# Design review: an antibody Fv against EutQ

The Fv covered a patch of strands and flanking loops on the ethanolamine utilization protein EutQ from Bradyrhizobium brasilense, a surface mixing charged, polar and hydrophobic side chains. All structures and binding effects described here were computed, and none is an experimental result.

Target sequence: MTKALHFKSEDMVFSQMHSDAGGQASYCPLVGPENSRTIDAGIAIYDDCSIERTTNYDEAAVVLSGTYRILTGEDYSRVIDAKFGDVIWLTKGTLLKYLGDKAKAFYARYPVDWRTRSESIEGLKPLTEV

Starting Fv: VH: QVQLQQSDAELVKPGASVKISCKASGYTDTDLFLHWVKQKPEQGLEWIGYIVVGADKKKYNEKFKGKATLTADKSSSTAYMQLNSLTSEDSAVYFCKMDAESYWGQGTTLTVSS VL: DIVMTQSQKFMSTSLGNRVSVTCKASQNIFNEVAWFQQKPGQSPKTLIYSASKRFSGVPDRFTGSGSGTDFTLTINNVQSEDLAEYFCQQTLRLPHTFGGGTKLEIK

Predicted complex (target, then binder):
């Protein structure tokens, strides 16, 4: 049973991603284990946050608004300021610090079960458990 | 809220090793980066390194390579720092902290005396 | 390594006054500065991150400003509980580095 799904922007509900540093980081999961065998995808918002992360997935993201600012590279040596229409590609194991200035982005991640893989940190809850 | 609980103060002899713990609670849905910081009395703060709890990712300040060893236990959300070959220069308060600019633990005082 | 310099080691003020603590980075760190308060006998407490963003629960009389290499923590309407040492930290590059601290005394 497969169908095309349409997620209208006015129907999206955002969940807090990380709240203990102040600022706002949230996401709206759209595609996950319940409707995909391969890709996890949604919308993320990063505004006034400071979130350190290592990726347990490959990710492509396109910036929809604001400035998608991240620190990356060895020892955080690289600053990326991505704007509307820019695409960010992140491979598994990438060290990141998300900052954002009213940033909104669509992301797609592989694999869909990245939260539950045995080699990963379980820092994020599986979508089916939220 | 996030809480970081460190192990109790230690009094040790030169040449020994010590293992300081930092247990995290109250955090949600992100990787747990725990940074370690050294503070000597009446002196500044020095960053020792970080470890990501539950991953094999860690980084050391070059000044502390060989002195400090960072490990973690994901099941208990606890990070550990072992300090080796202790000297009086290692006497300090050691803090863990979540992320680079977030919550601090209460500190663990280490006294190395002959 | 990026050097963080707090040129004033001690400052003295009276209740209700406004004080400014400065911090200078040895190279451009954009807005990647945090400010911490450490009261006597206590662990540090985060006041400001990203140069100007107030950490959760911090009173609005604490403000941060600056970018690039010059940063300022301003305390308005100083209260008796503000007796503390204040540190800056750059968070742009590893190793993270701290300023030497500024001790604030309240007359």
């Amino acid at each position: 049973m497969t169908k095309a799904l349409h997620f209208k922007s006015e129907d999206m509900v955002f969940s807090q991603m990380h709240s203990d540093a102040g600022g706002q980081a949230s996401y709206c999961p759209l595609v996950g284990p319940e409707n995909s065998r391969t890709i996890d995808a949604g919308i993320a918002i990063y505004d006034d946050c400071s979130i350190e992360r290592t990726t347990n997935y490959d990710e492509a993201a396109v910036v929809l608004s604001g400035t998608y600012r991240i620190l990356t590279g060895e020892d955080y040596s690289r600053v990326i300021d991505a704007k509307f229409g820019d695409v960010i590609w992140l491979t598994k194991g990438t060290l990141l610090k998300y900052l954002g200035d009213k940033a909104k982005a669509f992301y797609a991640r592989y694999p869909v079960d990245w939260r539950t893989r045995s080699e990963s940190i379980e820092g994020l809850k599986p979508l089916t458990e939220v | 809220q996030v809480q970081l609980q460190q192990s109790d103060a230690e009094l040790v002899k030169p040449g020994a090793s010590v293992k300081i713990s930092c247990k995290a609670s109250g955090y949600t849905d992100t990787d747990l980066f725990l940074h370690w910081v050294k503070q000597k009395p009446e002196q500044g703060l020095e960053w020792i390194g970080y470890i990501v709890v539950g991953a094999d990712k860690k980084k050391y300040n070059e000044k502390f390579k060989g002195k400090a060893t960072l490990t973690a236990d994901k099941s208990s959300s606890t990070a550990y720092m072992q300090l080796n070959s202790l000297t009086s220069e290692d006497s300090a308060v050691y803090f863990c902290k979540m992320d680079a600019e977030s919550y601090w633990g209460q500190g663990t005082t280490l006294t190395v005396s002959s | 390594d990026i050097v963080m310099t707090q040129s004033q080691k001690f400052m003295s003020t009276s209740l209700g006054n406004r004080v400014s603590v400065t911090c200078k980075a040895s190279q451009n760190i954009f807005n990647e500065v945090a400010w911490f308060q450490q009261k006597p006998g206590q662990s540090p407490k985060t006041l400001i991150y990203s140069a100007s963003k107030r950490f959760s629960g911090v009173p609005d009389r604490f403000t941060g400003s600056g970018s690039g290499t010059d940063f300022t923590l301003t305390i308005n309407n100083v209260q008796s509980e503000d007796l503390a040492e204040y540190f800056c930290q750059q968070t742009l590059r590893l190793p993270h580095t701290f300023g030497g601290g500024t001790k604030l005394e309240i007359k």

Binder residues are marked VH or VL and numbered sequentially along each chain. The baseline was the best design so far, initially the starting Fv.

## 1. Edits across four loops

Combining VH D31→Q, A55→S and E101→D with VL E32→Q was expected to enhance affinity, and this candidate became the baseline. VH Q31 kept a hydrogen bond to the backbone of target T54 and added one to its side chain, while VH S55 only grazed the target. The shorter VH D101 still bonded to target S50. Both salt bridges to target K97, from VH E101 and VL E32, disappeared, so they seemed dispensable. No single edit could be credited.

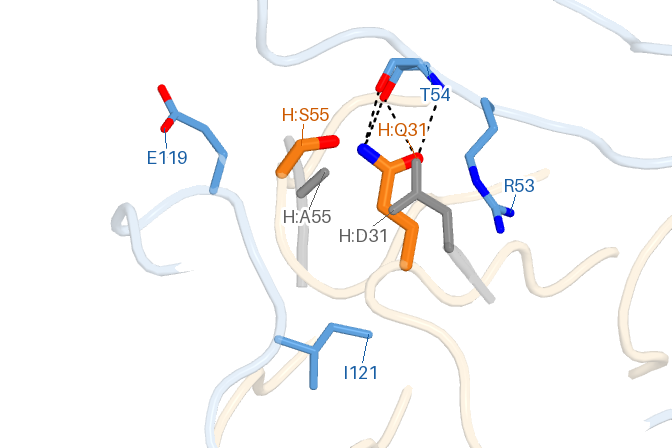
VH D31→Q and A55→S near target R53, T54, E119 and I121, with old side chains gray, new ones orange and target residues blue. The close-ups each come from a single predicted structure, whose polar contacts are dashed; only those that persist from model to model count as bonds in the text.

## 2. CDR-H1, CDR-H2 and CDR-L3

VH T30→D and K57→A with VL L94→F had a positive predicted effect, and all three were carried forward. In a shifted pose, VH D30 traded a backbone bond with target I121 for salt bridges to target R53 and R115 and packing against W114 and R115. VH A57 still rested on target T54, and VL F94 reached target L95 as well as Y76. An acid beside arginines and a ring beside hydrophobic residues were both plausible contributors.

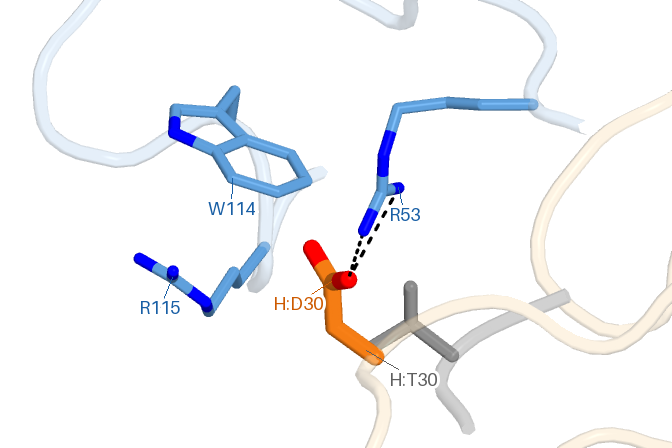
VH T30→D beside target R53, W114 and R115.

## 3. CDR-H1 and two VL sites

The candidate with VH D30→E, VL Y49→D and VL T91→I was predicted to bind far worse. It could not be docked reliably, leaving only the old contacts as clues. VL Y49 had hydrogen-bonded to the backbone of target G22, G23 and D48, where an aspartate might be repelled by D48. Isoleucine lacked the hydroxyl with which VL T91 had bonded to target K97, and the longer VH E30 might have fitted the arginines less well.

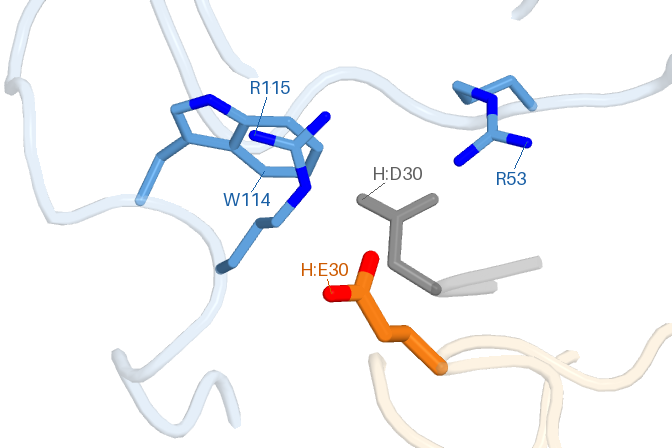
VH D30→E with target R53, W114 and R115.

## 4. CDR-H1 and CDR-H2

VH D29→T, Y50→I and D56→H were expected to reduce affinity sharply. VH D29 had bonded to target M17 and H18 and formed a salt bridge with R53; threonine only skimmed target H18 and D20. The other two sites had little contact before or after. The pose moved, and VL Y49 lost its hold on target D48 and S50, so the cause may have extended beyond position 29.

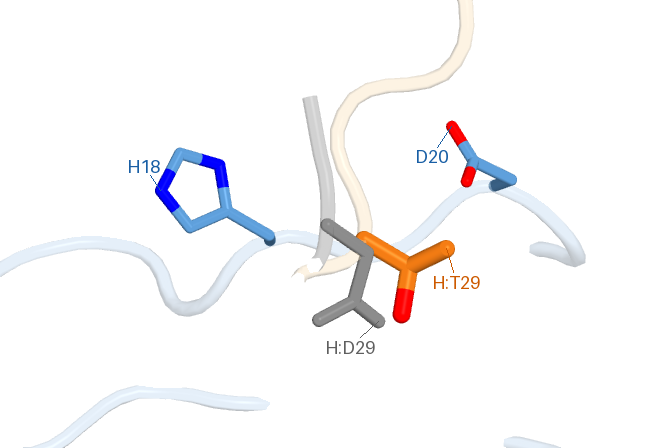
VH D29→T near target H18 and D20, with the old binder laid onto the new pose.

## 5. VH loops and the VL framework

With VH G26→S, VH Y50→L and VL Y49→N, the predicted effect was negative. VL Y49 had packed against target G22, C49 and S50 and made three backbone bonds, whereas asparagine bonded only to the backbone of target A21 in a shifted pose. Losing the ring was the likeliest cost, since both VH sites were marginal contacts.

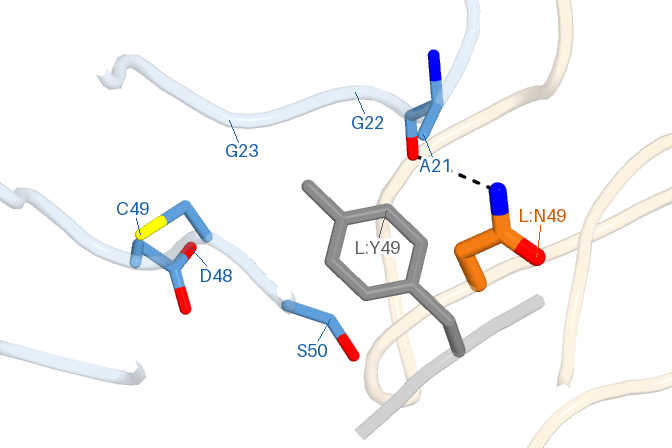
VL Y49→N beside target A21–G23 and D48–S50.

## 6. All three VH loops

VH L34→M, V53→I, D56→G and D99→S gave a candidate predicted to bind worse. The first three sites had little or no target contact. VH S99 removed a like-charge pairing with target E52, which looked helpful in principle, but the pose shifted and VH D30 lost its salt bridge to target R53. The contacts did not identify the edit responsible.

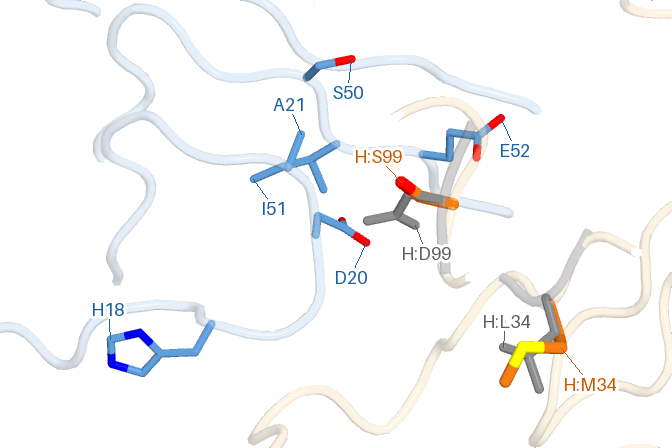
VH D99→S and L34→M with target D20, S50 and E52.

## 7. A CDR-H1 aspartate

On its own, VH D29→F was predicted to bind better, and it entered the baseline. The phenylalanine merely brushed target H18, giving up the aspartate's bonds to target M17, H18 and R53. Elsewhere, VH S55 gained a hydrogen bond to target T54, and VH D99 and Y103 bonded to the backbone of target E52 and D20, respectively. The benefit therefore seemed indirect, perhaps from better seating of the loops.

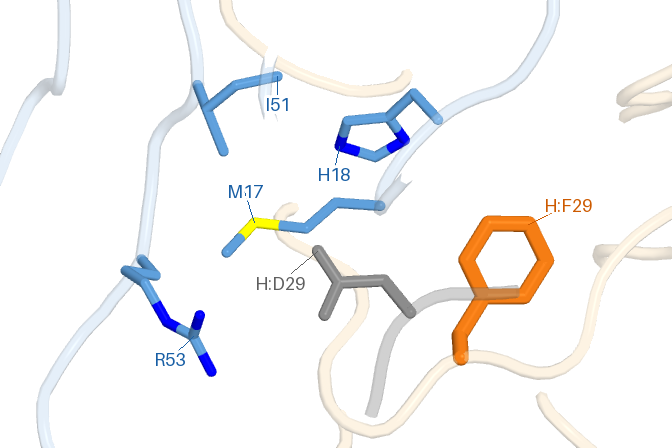
VH D29→F near target M17, H18 and R53.

## 8. Two tyrosines and a serine

A strongly negative effect was predicted for VH Y27→W, VH S55→P and VL Y49→W. VL W49 still packed against the target loop around G22 but made none of tyrosine's hydrogen bonds, and VH P55 lost the bond to target T54. VH W27 picked up target G123 and L124, yet the altered pose broke the salt bridge between VH D30 and target R115. Extra aromatic bulk apparently did not compensate.

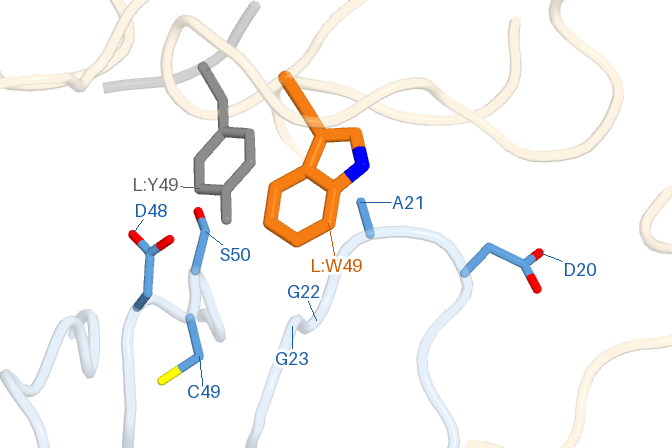
VL Y49→W beside target D20–G23 and D48–S50.

## 9. CDR-H1 and CDR-L3

VH Y27→V, F29→L and H35→Q, together with VL H96→S, were expected to reduce affinity greatly. No dependable binding arrangement emerged. VH H35 had hydrogen-bonded to target E52 and VH Y27 had packed against target S19, while the other two sites made only glancing contact. Removing four rings at once may also have unsettled the loops.

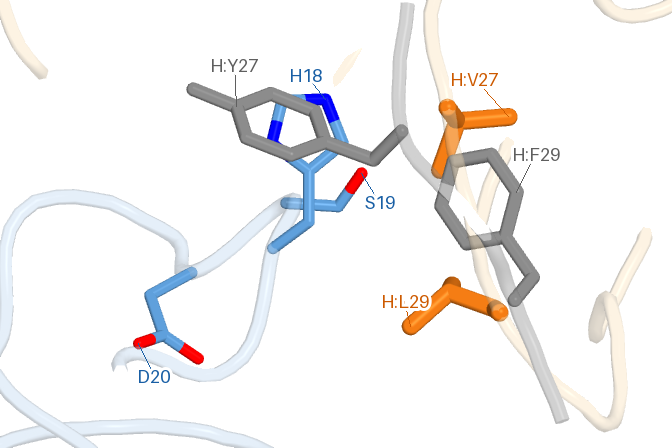
VH F29→L and Y27→V near target H18, S19 and D20.

## 10. CDR-H2, CDR-H3 and CDR-L3

The predicted effect of VH G54→D, D99→N and S102→A with VL F94→L was strongly negative. VL L94 retained target D75 and Y76 but no longer reached L95. VH D54 lost glycine's backbone bond to target N56, and VH N99 bonded to the backbone of target S50 instead of E52. VH A102 gained packing on target D20, but the shifted pose pulled CDR-H2 off target T54, a plausible part of the cost.

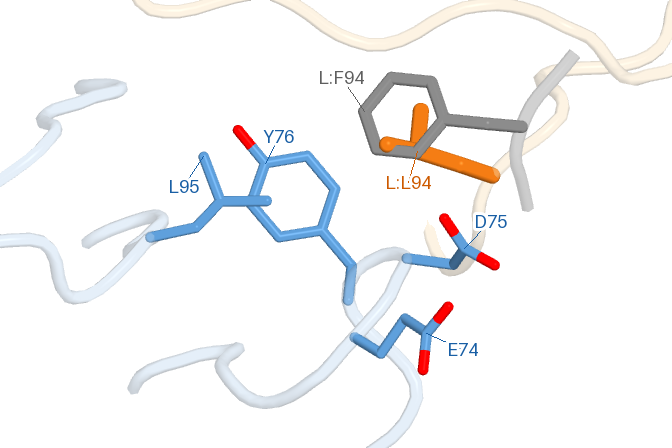
VL F94→L beside target E74, D75, Y76 and L95.

## 11. A CDR-H1 phenylalanine

VH F33→V alone was predicted to bind far worse. The ring had lain across target E52, R53 and L95, and without it the complex could not be modelled with confidence. Valine was presumably too short to cover that surface, and this isolated edit marked the ring as a likely anchor.

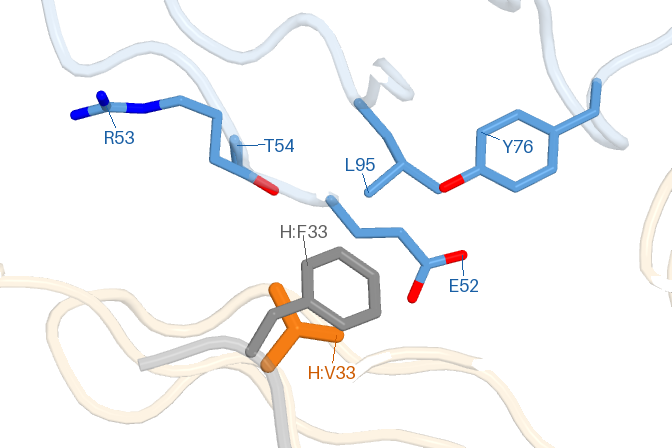
VH F33→V with target E52, R53, T54, Y76 and L95.

## 12. Three phenylalanines

VH F29→Y, VH F33→I and VL F55→I were expected to reduce affinity steeply, and the binder's placement was again uncertain. VL F55 had packed against target A21, while VH F29 had hardly met the target. Given the previous candidate, losing the VH F33 ring could have been enough, though the other edits may have contributed.

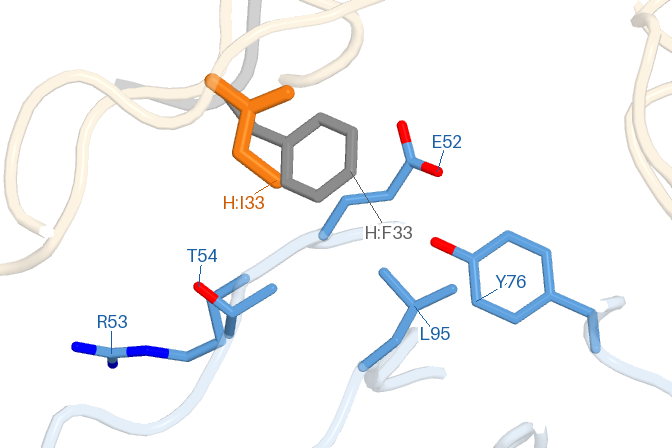
VH F33→I near target E52, R53 and L95, with the variant laid onto the earlier design's pose.

## 13. A CDR-H3 aspartate

The single edit VH D99→E had a large negative predicted effect. Glutamate lost the hydrogen bond to the backbone of target E52 and made only faint contacts. As the pose moved, VH G54, S55 and A57 let go of target N56 and T54. With charge unchanged, the extra methylene was the likely problem, suggesting a tight geometric requirement.

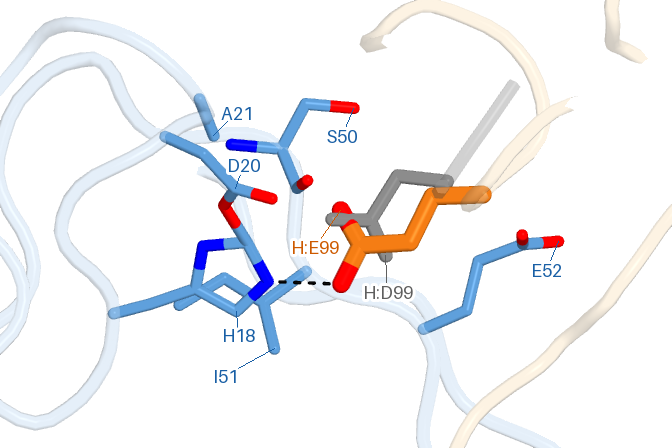
VH D99→E among target H18, A21, S50 and E52.

## 14. CDR-H1, CDR-H3 and CDR-L1

Together, VH Q31→E, VH A100→S and VL F30→L were predicted to bind better and formed the next baseline. VH S100 kept its backbone bond to target E52 and added a second hydrogen bond, a hydroxyl being a natural partner for a carboxylate. That was the clearest gain, although it was not isolated. VH E31 gave up glutamine's contacts with target R53 and T54 for looser ones, and VL L30 just grazed target V79.

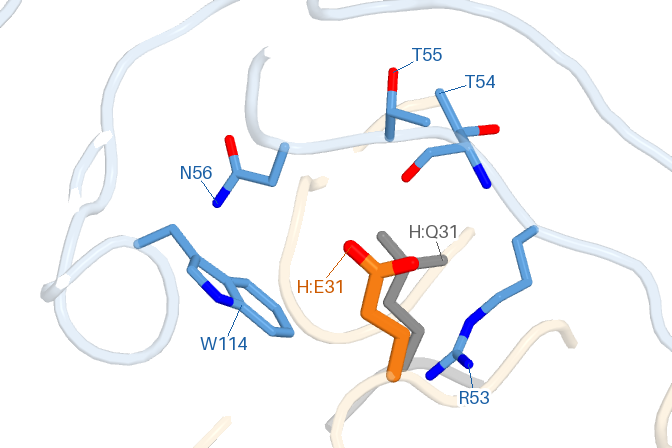
VH Q31→E near target R53, T54, N56 and W114.

## 15. VH loops and the VL framework

VH F33→I, VH D56→Y and VL Y49→L yielded a candidate predicted to bind much worse. VH I33 still met target E52 and R53 but fell short of L95. VL L49 packed only against target A21, with none of tyrosine's hydrogen bonds. In the shifted pose, new packing of VH Y56 on target S120 apparently could not offset losing both rings.

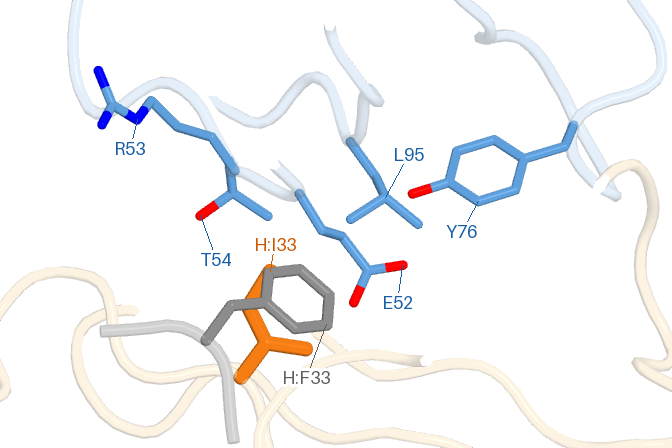
VH F33→I beside target E52, R53 and L95.

## 16. CDR-H2, CDR-H3 and CDR-L3

VH D56→L, VH Y103→N and VL R93→Y left predicted affinity about the same, so the baseline stood. VH N103 lost tyrosine's contacts with target D20 and A21. VL Y93 kept packing on target D75 and added S77, while VH L56 lightly touched target S120 and E122. Gains and losses may have cancelled.

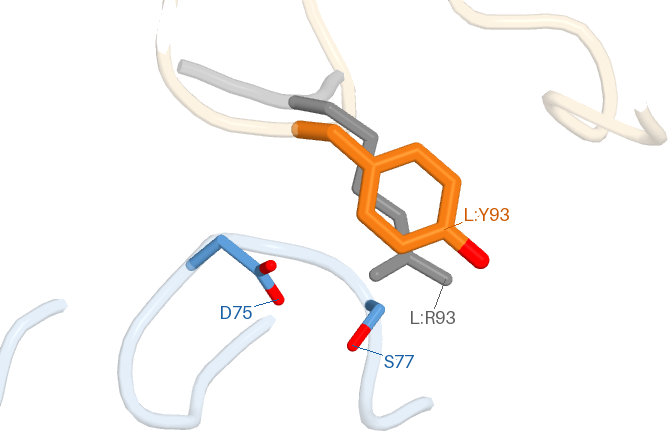
VL R93→Y beside target D75 and S77.

## What the predictions favor

Candidate 14 was the best overall, retaining the edits of candidates 1, 2 and 7. It had a confidently modelled interface and was predicted to bind far better than the starting Fv.

Final Fv: VH: QVQLQQSDAELVKPGASVKISCKASGYTFDELFLHWVKQKPEQGLEWIGYIVVGSDAKKYNEKFKGKATLTADKSSSTAYMQLNSLTSEDSAVYFCKMDSDSYWGQGTTLTVSS VL: DIVMTQSQKFMSTSLGNRVSVTCKASQNILNQVAWFQQKPGQSPKTLIYSASKRFSGVPDRFTGSGSGTDFTLTINNVQSEDLAEYFCQQTLRFPHTFGGGTKLEIK

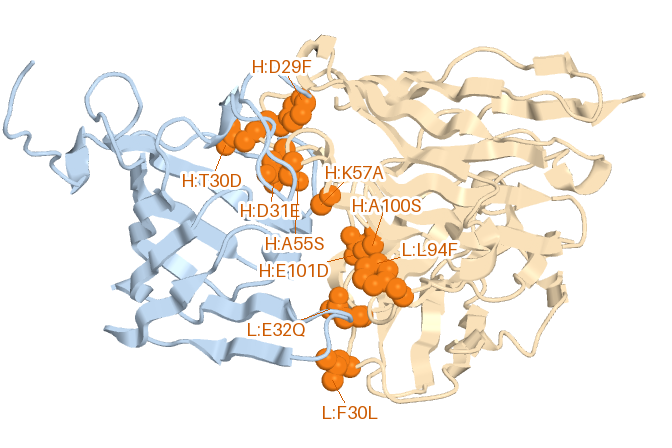
The final complex, with the target pale blue, the binder pale orange and side chains that differ from the start as orange spheres.

At the strand carrying target E52, the predictions favored a ring at VH 33 reaching across to target L95, with hydrogen bonds to E52 from VH H35, D99 and S100. Aspartate remained preferred at VH 99 despite the neighboring like charge. VH F29 helped with almost no direct contact.

Around that center, the favored designs set VH D30 against target W114 and R115, VL F94 against target Y76 and L95, and the neutral polar VL Q32 and T91 against target K97. VL Y49 supplied both packing and backbone hydrogen bonds around target G22 and D48. These preferences came from grouped edits and were less certain.

The clearest things to avoid were a small branched side chain at VH 33 and a longer acid at VH 99. Every candidate replacing VL Y49 was also predicted to bind worse, though that position was never edited alone.